# Tuning a minibinder against YbeY

YbeY is a bacterial endoribonuclease involved in ribosomal RNA maturation. The target here was a YbeY from Pseudomonadota.

Target sequence: MSEQLETVRTETPDDGDDDPEPPGRLQLDIIIEDGDWSAFAPVEEALNEVAETVARHLNLDRAEAAIALSSDERVRSLNRTYRGMDKPTNVLSFPATDAGQIPGEPRHLGDIILAAETVRREAAAEGKPLRHHLQHLVVHGLLHLLGYDHETEAQARVMEALEVEILRRIGVPDPYAAPFPSEA

Starting 72-residue binder: MILLADLTSLEDFEEVLEQFKSPQELKEFYQEMLEEARENPEYVEAFRELRKEMFIFFIKKFPDFEEFDLNV

A model of the two together, with the target as the first chain:
């Protein structure tokens, strides 16, 4: 007797008792295209920890996204072009549409680009480990790819609550606990 | 008229992509390749590599284009 087909079980998490039995999979294509990211090493481990946690928390099934690790100059130019702002920002997300999917293949969530200099500057200004700030921004970017937004107060509350909960699962303190805008 | 079958070697995506002079041409090429991948499952992997390379190409070449949404 043997339902064996490759009989290779997809990787099972070991002591992770809450882990989904079929692995919720979010594959990241991580590209260092500009900027100095050496201070974030090991950056792939940090980003993959986020992807795994997001996929588990949201019960994603076979998804993929690209992350470009880049620079203030590149992100500022894109931000001016797509958001109407000519200033560096820390992260931009470009969600894929349903029209961009191939049936039967992993869901393509879209693309994220991060600005090394701004991320480093913000982490230093707030006294945060670089890893924690990077992980927060990638959670934020991934939630944007998944359709969450923060243009209204209600949307921001939902999105920030998810960020806090996902980050808590990987030991990152609540990024919104500091005194930040109370009016919203 | 570039086809996904022509790109299965993957080594020279930059040379192929450099033919495109505008974000609109790049978007049209993306849609053609996506459509080909939908009809031809054996080319899906080549399409994934192309999509990744197009993202990198776009952010390097057309950062000033105001209306391009790469992930259409």
């Amino acid at each position: 007797m043997s339902e064996q087909l490759e009989t290779v079980r997809t990787e099972t998490p070991d002591d992770g008792d809450d882990d989904p039995e079929p692995p919720g999979r979010l594959q990241l294509d991580i590209i260092i295209e500009d900027g100095d990211w050496s201070a974030f090493a090991p950056v792939e481990e940090a980003l993959n920890e986020v992807a795994e946690t997001v996929a588990r928390h949201l019960n994603l099934d076979r998804a993929e996204a690209a992350i470009a690790l880049s620079s203030d100059e590149r992100v500022r130019s894109l931000n001016r072009t797509y958001r109407g702002m000519d200033k560096p920002t820390n992260v931009l997300s470009f969600p894929a549409t349903d029209a961009g999917q191939i049936p039967g293949e992993p869901r393509h969530l879209g693309d994220i680009i991060l600005a090394a200099e701004t991320v480093r500057r913000e982490a230093a200004a707030e006294g945060k480990p670089l890893r924690h700030h990077l992980q927060h921004l990638v959670v934020h970017g991934l939630l944007h790819l998944l359709g969450y937004d923060h243009e209204t107060e209600a949307q921001a509350r939902v999105m920030e609550a998810l960020e806090v909960e996902i980050l808590r699962r990987i030991g990152v303190p609540d990024p919104y606990a500091a005194p930040f805008p109370s009016e919203a | 008229m570039i086809l996904l079958a022509d790109l299965t070697s993957l080594e020279d995506f930059e040379e192929v992509l450099e033919q495109f002079k505008s974000p609109q041409e790049l978007k049209e090429f993306y849609q053609e390749m996506l459509e080909e991948a939908r009809e031809n499952p054996e080319y899906v992997e080549a399409f994934r590599e192309l999509r990744k390379e197009m993202f990198i190409f776009f952010i390097k070449k057309f950062p000033d284009f105001e209306e391009f949404d790469l992930n259409v």

The site comprised a sheet surface (including D29, I31, E64, A66, A68 and D111), a helical segment from R74 to Y82, and a strand and loop from F94 to H108. The binder met it with its second and third helices and its tail. All structures and changes in binding were predicted, not measured. Each step applied substitutions to the parent, the best design up to that point.

## 1. F65Y/D69S/V72I

Introducing F65Y/D69S/V72I left predicted binding essentially intact. In the binder's tail, Y65 only grazed target T81, as F65 had. S69 packed against target F94, where D69 had merely brushed P95, but I72 lost the hydrogen bond from V72 to target T97. Gains and losses may have cancelled, and the parent was retained.

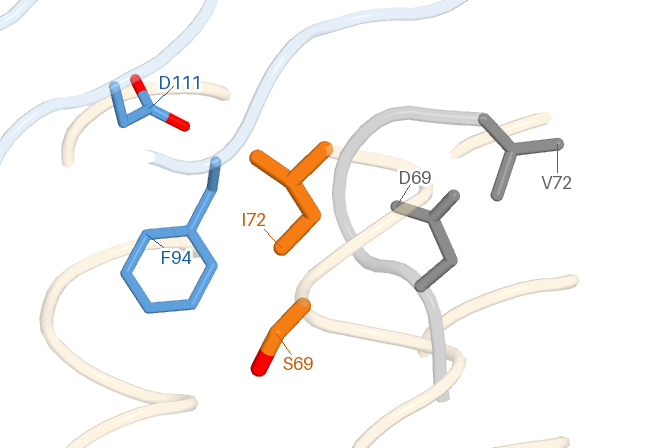
V72I and D69S near target F94 and D111, with the old binder overlaid on the new pose (old side chains gray, new orange, target blue). In every panel, a dashed line is a polar contact in that particular model; the text follows the consensus of the predictions, so the two can differ.

## 2. R48K/K60R/E66K

With R48K/K60R/E66K, the predicted affinity rose, and this design became the parent. On helix 3, K48 preserved the salt bridges to target E64 and E105 and added packing against E105. R60 packed against target E33 and R74, which K60 had hardly reached, although this brought it near R74's like charge. In the tail, K66 touched target T81 less than E66 had. The closer fit along helix 3 may explain the gain.

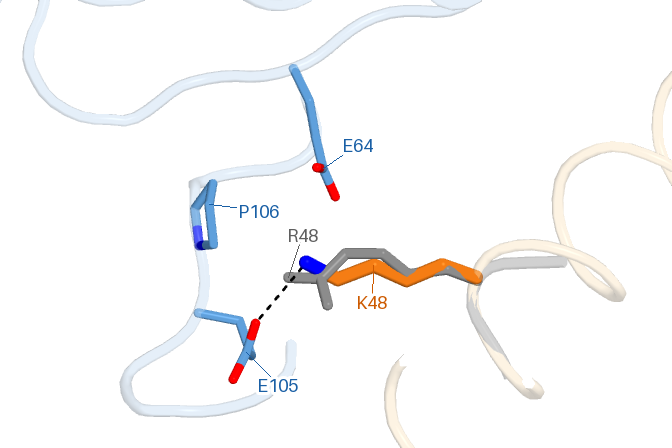
R48K beside target E64, E105 and P106.

## 3. K52T/F65S/D69L

Consider K52T/F65S/D69L. It improved predicted binding and was carried forward. On helix 3, T52 kept the packing against target I31 and hydrogen-bonded to D29, which K52 had only rested against. S65 retained the backbone hydrogen bond that F65 made to target Y82 in the parent. L69 replaced an unengaged aspartate and packed against target Y82 and F94, aromatic surfaces suited to a nonpolar side chain.

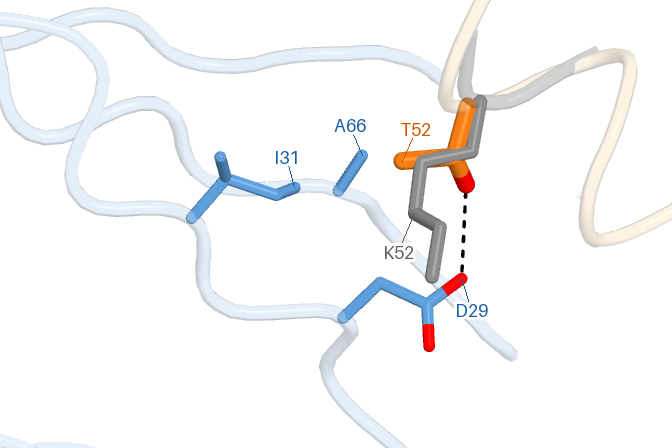
K52T beside target D29, I31 and A66.

## 4. R51D/F55L

Introducing R51D/F55L sharply lowered predicted binding, and the variant was discarded. No reliable pose emerged. In the parent's helix 3, R51 formed a salt bridge with target E64 and lay against H108, while F55 covered target A68 and D111. Aspartate would face a like charge, and leucine would cover less of the sheet; either could have been responsible.

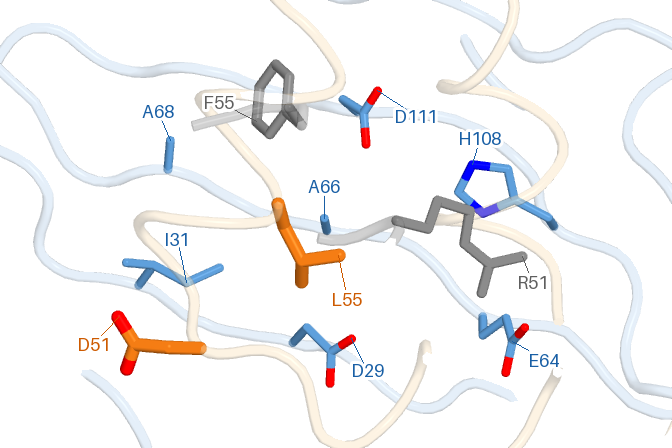
F55L and R51D overlaid on the earlier pose, near target E64, A68, H108 and D111.

## 5. F47L/L69R

With F47L/L69R, the predicted affinity stayed about level, so the parent stood. L47 on helix 3 packed against target I102, as F47 had. R69 traded packing on target Y82 and F94 for a salt bridge to D111. Binder R38 lost its hydrogen bonds to the target loop, but binder Y30 and Q31 bonded to that loop's backbone instead, perhaps compensating.

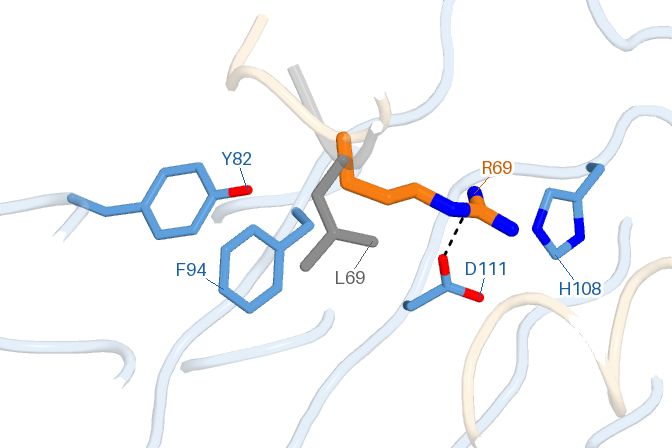
L69R among target Y82, F94, H108 and D111.

## 6. L34I/F55K/I56D

The next variant was L34I/F55K/I56D. It severely hurt predicted binding, gave no dependable pose and was dropped. L34 on helix 2 had packed against target G100 and I102, and I56 on helix 3 against target I31 and E33. Charges at binder positions 55 and 56 probably disrupted the nonpolar face covering the sheet, with D56 also confronting target E33.

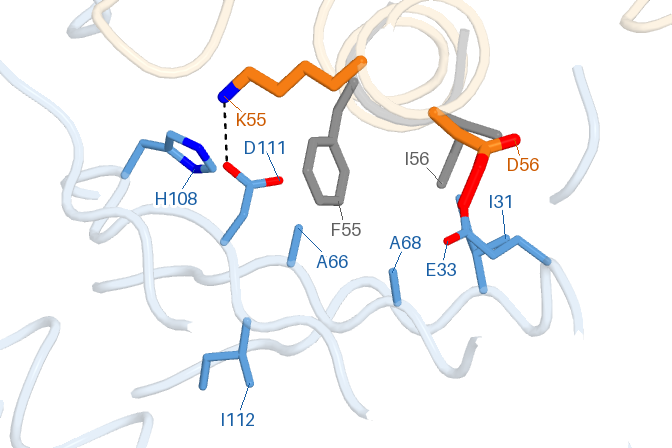
F55K and I56D near target I31, E33, A68 and D111.

## 7. K48Y/F55Y/F58M

Introducing K48Y/F55Y/F58M to helix 3 was predicted to weaken binding greatly, and the parent was kept. The pose was uncertain. Y48 could not reproduce the lysine's salt bridges to target E64 and E105, and Y55 added a hydroxyl that might be costly to bury near target A68. F58 had only skimmed target Y82, making it a less obvious suspect.

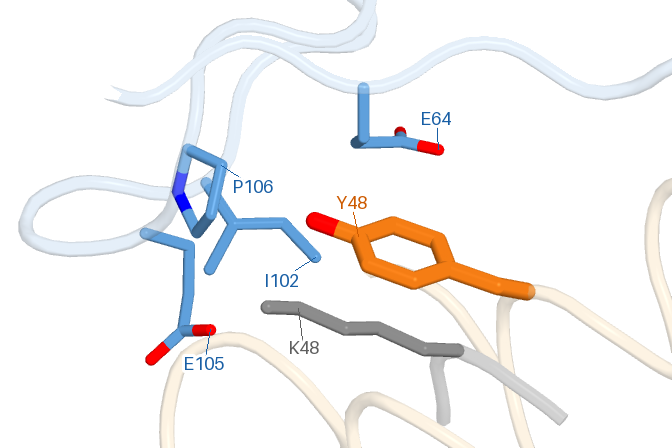
K48Y near target E64, I102, E105 and P106.

## 8. R38L/I59L

With R38L/I59L, the predicted affinity fell steeply, and the pair was rejected. On helix 2, L38 still packed against target I102 but could not supply arginine's hydrogen bonds to the backbone of target A99 and Q101. On helix 3, L59 kept target L78 and gained I113 while losing E33 and R74. Exposed backbone needs polar partners, so the lost bonds plausibly contributed.

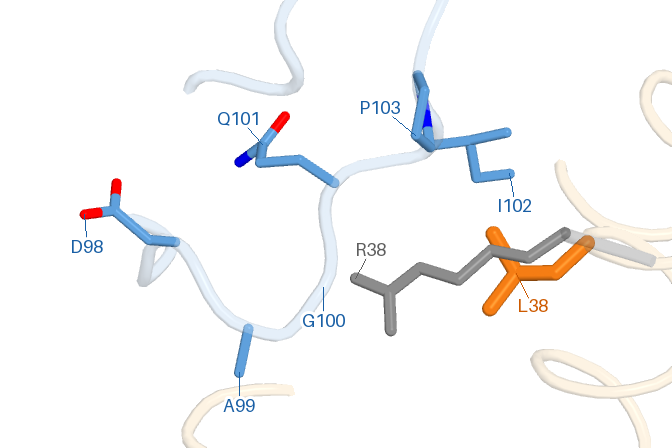
R38L beside the target loop from D98 to P103.

## 9. A37V/K66N/L70F

Consider A37V/K66N/L70F. It hurt predicted binding and was set aside. V37 on helix 2 pressed more closely against target I102 than alanine had. In the tail, however, N66 largely gave up the lysine's packing on target T81 and Y82, and F70 contacted target D111 where L70 had met Y82. Binder S65 and L69 also lost Y82, suggesting a less favorable tail arrangement.

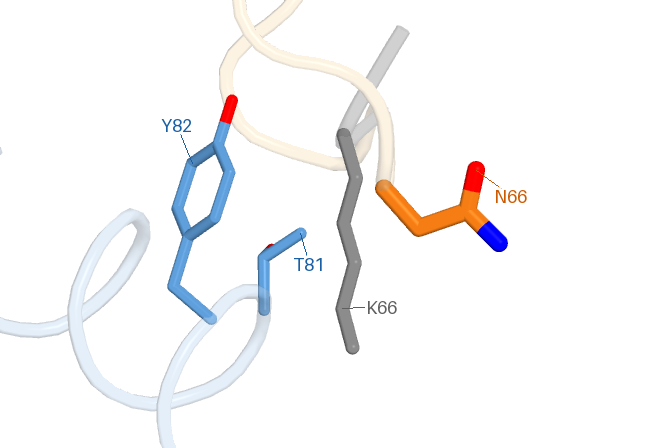
K66N beside target T81 and Y82.

## 10. R38F/V44E

Introducing R38F/V44E markedly lowered predicted binding, leaving the parent in place. F38 packed against target I102 and P103 but, like L38, lacked the hydrogen bonds to the loop. On helix 3, E44 kept the valine's contact with target E105 while placing a negative charge beside it. Extra packing apparently could not offset these liabilities.

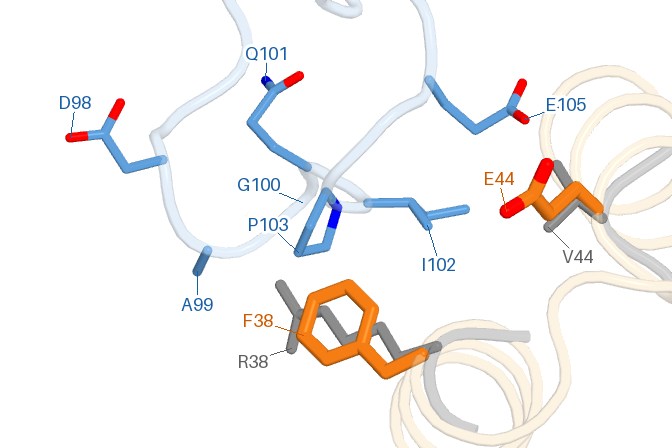
R38F and V44E near target A99, Q101, I102, P103 and E105.

## 11. K61N/L70S

With K61N/L70S, the predicted affinity rose, making this the new parent. Position 61 on helix 3 made no lasting target contact before or after. S70 gave up the leucine's packing on target Y82, settled against F94 and hydrogen-bonded to the backbone of P95. A small polar residue may have seated the tail better, although it was not tested alone.

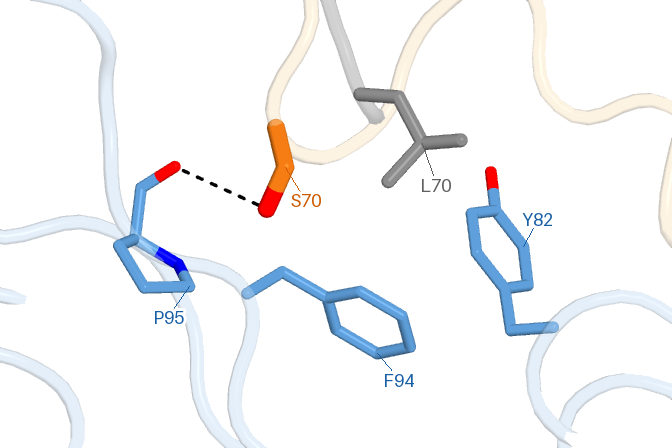
L70S near target Y82, F94 and P95.

## 12. R51N/I56F/P63L

Next came R51N/I56F/P63L. It badly damaged predicted binding, yielded no trustworthy pose and was not kept. N51 removed the charge that paired with target E64, and F56 may have crowded target I31 and E33. Just beyond helix 3, P63 had packed against target S77 and hydrogen-bonded through its backbone to T81; leucine may have loosened that arrangement.

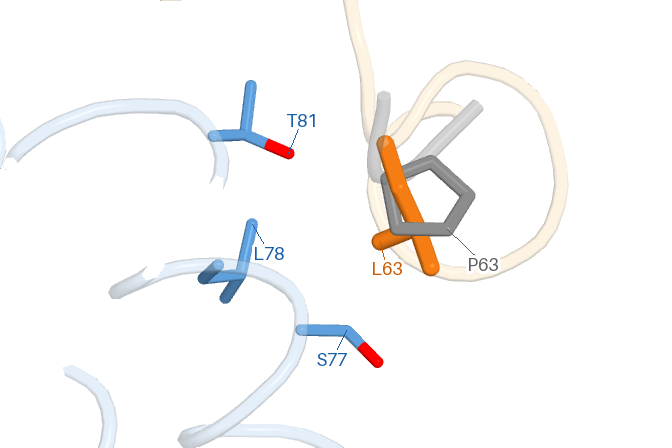
P63L near target S77, L78 and T81.

## 13. F58W/E67Y

Introducing F58W/E67Y left predicted binding roughly unchanged, and the parent remained. W58 packed against target L78, Y82 and F94, far more than F58 had reached. In the tail, Y67 replaced an unengaged glutamate, packing against target F94 and hydrogen-bonding to Y82 and D111. Meanwhile, binder F55 lost target A66, and binder I59 exchanged target E33 and L78 for I113. The larger rings may have displaced useful contacts while adding their own.

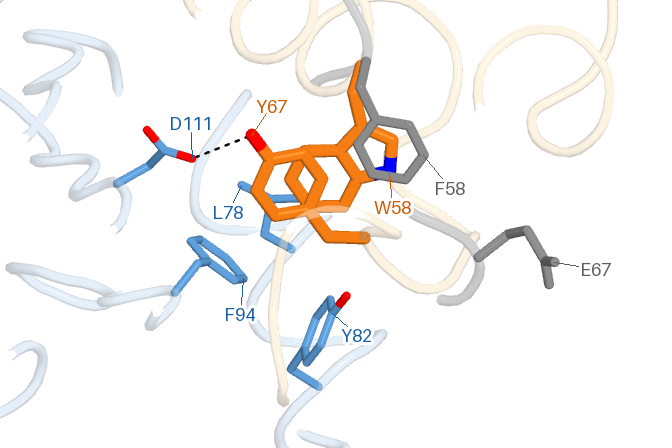
E67Y and F58W near target L78, Y82, F94 and D111, with the old binder overlaid on the new pose.

## 14. R38N/F55I/D64A

With R38N/F55I/D64A, the predicted affinity dropped sharply, and the variant was abandoned. No clear pose was obtained. N38 was probably too short to reach the target loop, I55 lacked the ring that had covered target A66, A68 and D111, and A64 removed the tail's salt bridge to target R80. Their separate costs remained unknown.

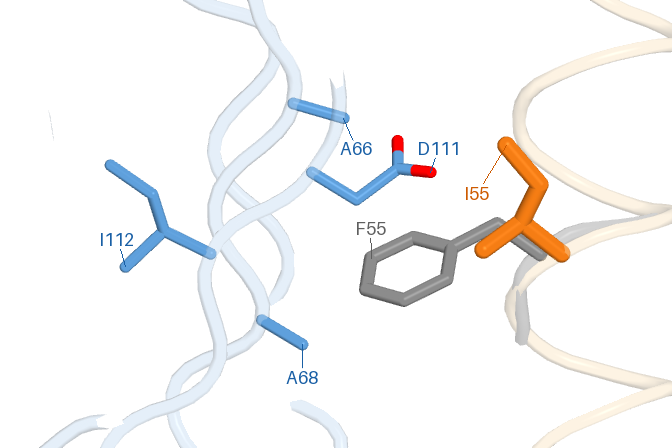
F55I overlaid on the earlier pose, near target A66, A68, D111 and I112.

## 15. V44I/I59K

Consider V44I/I59K, both on helix 3. The pair greatly reduced predicted binding, left the pose unresolved and was rejected. V44 had rested against target E105, and isoleucine was a conservative replacement. I59 had packed against target E33, R74 and L78. Lysine there was the likelier cause, putting a positive charge near both a nonpolar surface and an arginine.

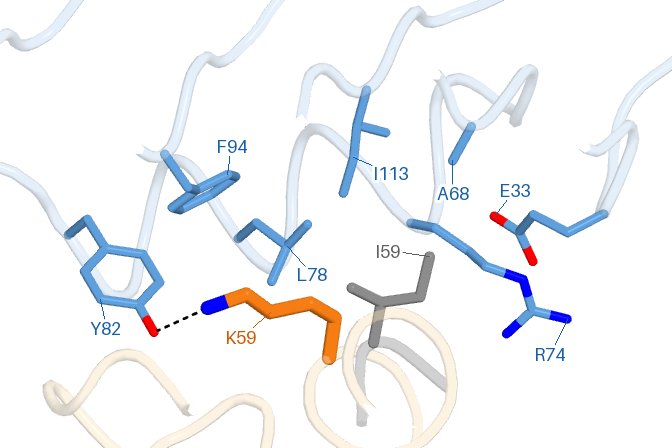
I59K among target E33, R74, L78 and neighboring residues.

## What the target favored

The best design came from step 11 and carried R48K/K52T/K60R/K61N/F65S/E66K/D69L/L70S. It had a confidently modelled interface and was predicted to bind far better than the starting design.

Final sequence: MILLADLTSLEDFEEVLEQFKSPQELKEFYQEMLEEARENPEYVEAFKELRTEMFIFFIRNFPDSKEFLSNV

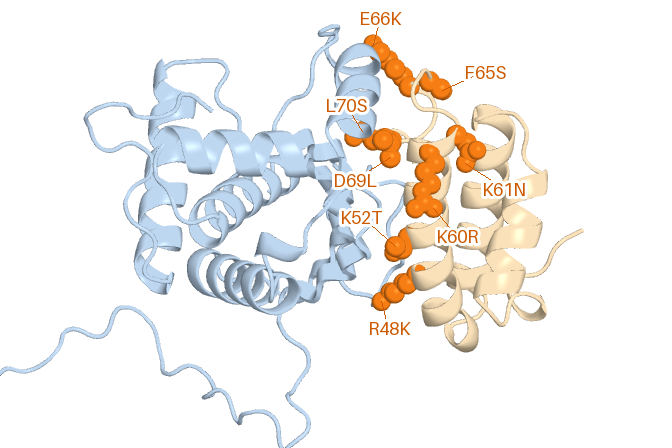
The final complex, with the target pale blue, the binder pale orange and substituted side chains as orange spheres.

Because substitutions always came in groups, each positional preference is an inference. The predictions favored a nonpolar center on the binder's helix 3: F55 over target A66 and A68, I56 against target I31, and I59 against target L78. Around it, they favored positive side chains at 48 and 51 for target E64 and E105, threonine at 52 for target D29, and arginine at 60 for target E33.

At the target loop, the predictions favored nonpolar packing on I102 from binder positions 34 and 47, with hydrogen bonds to the backbone from binder R38. In the tail, they favored P63, D64 and K66 along the target's helix, leucine at 69 against its aromatic residues, and serine at 70 beside target P95.

Changes to avoid, on this computed evidence, were replacing binder F55 or R38, charging the nonpolar center, and placing acids opposite the target's glutamates. Additional contacts alone did not ensure better predicted binding.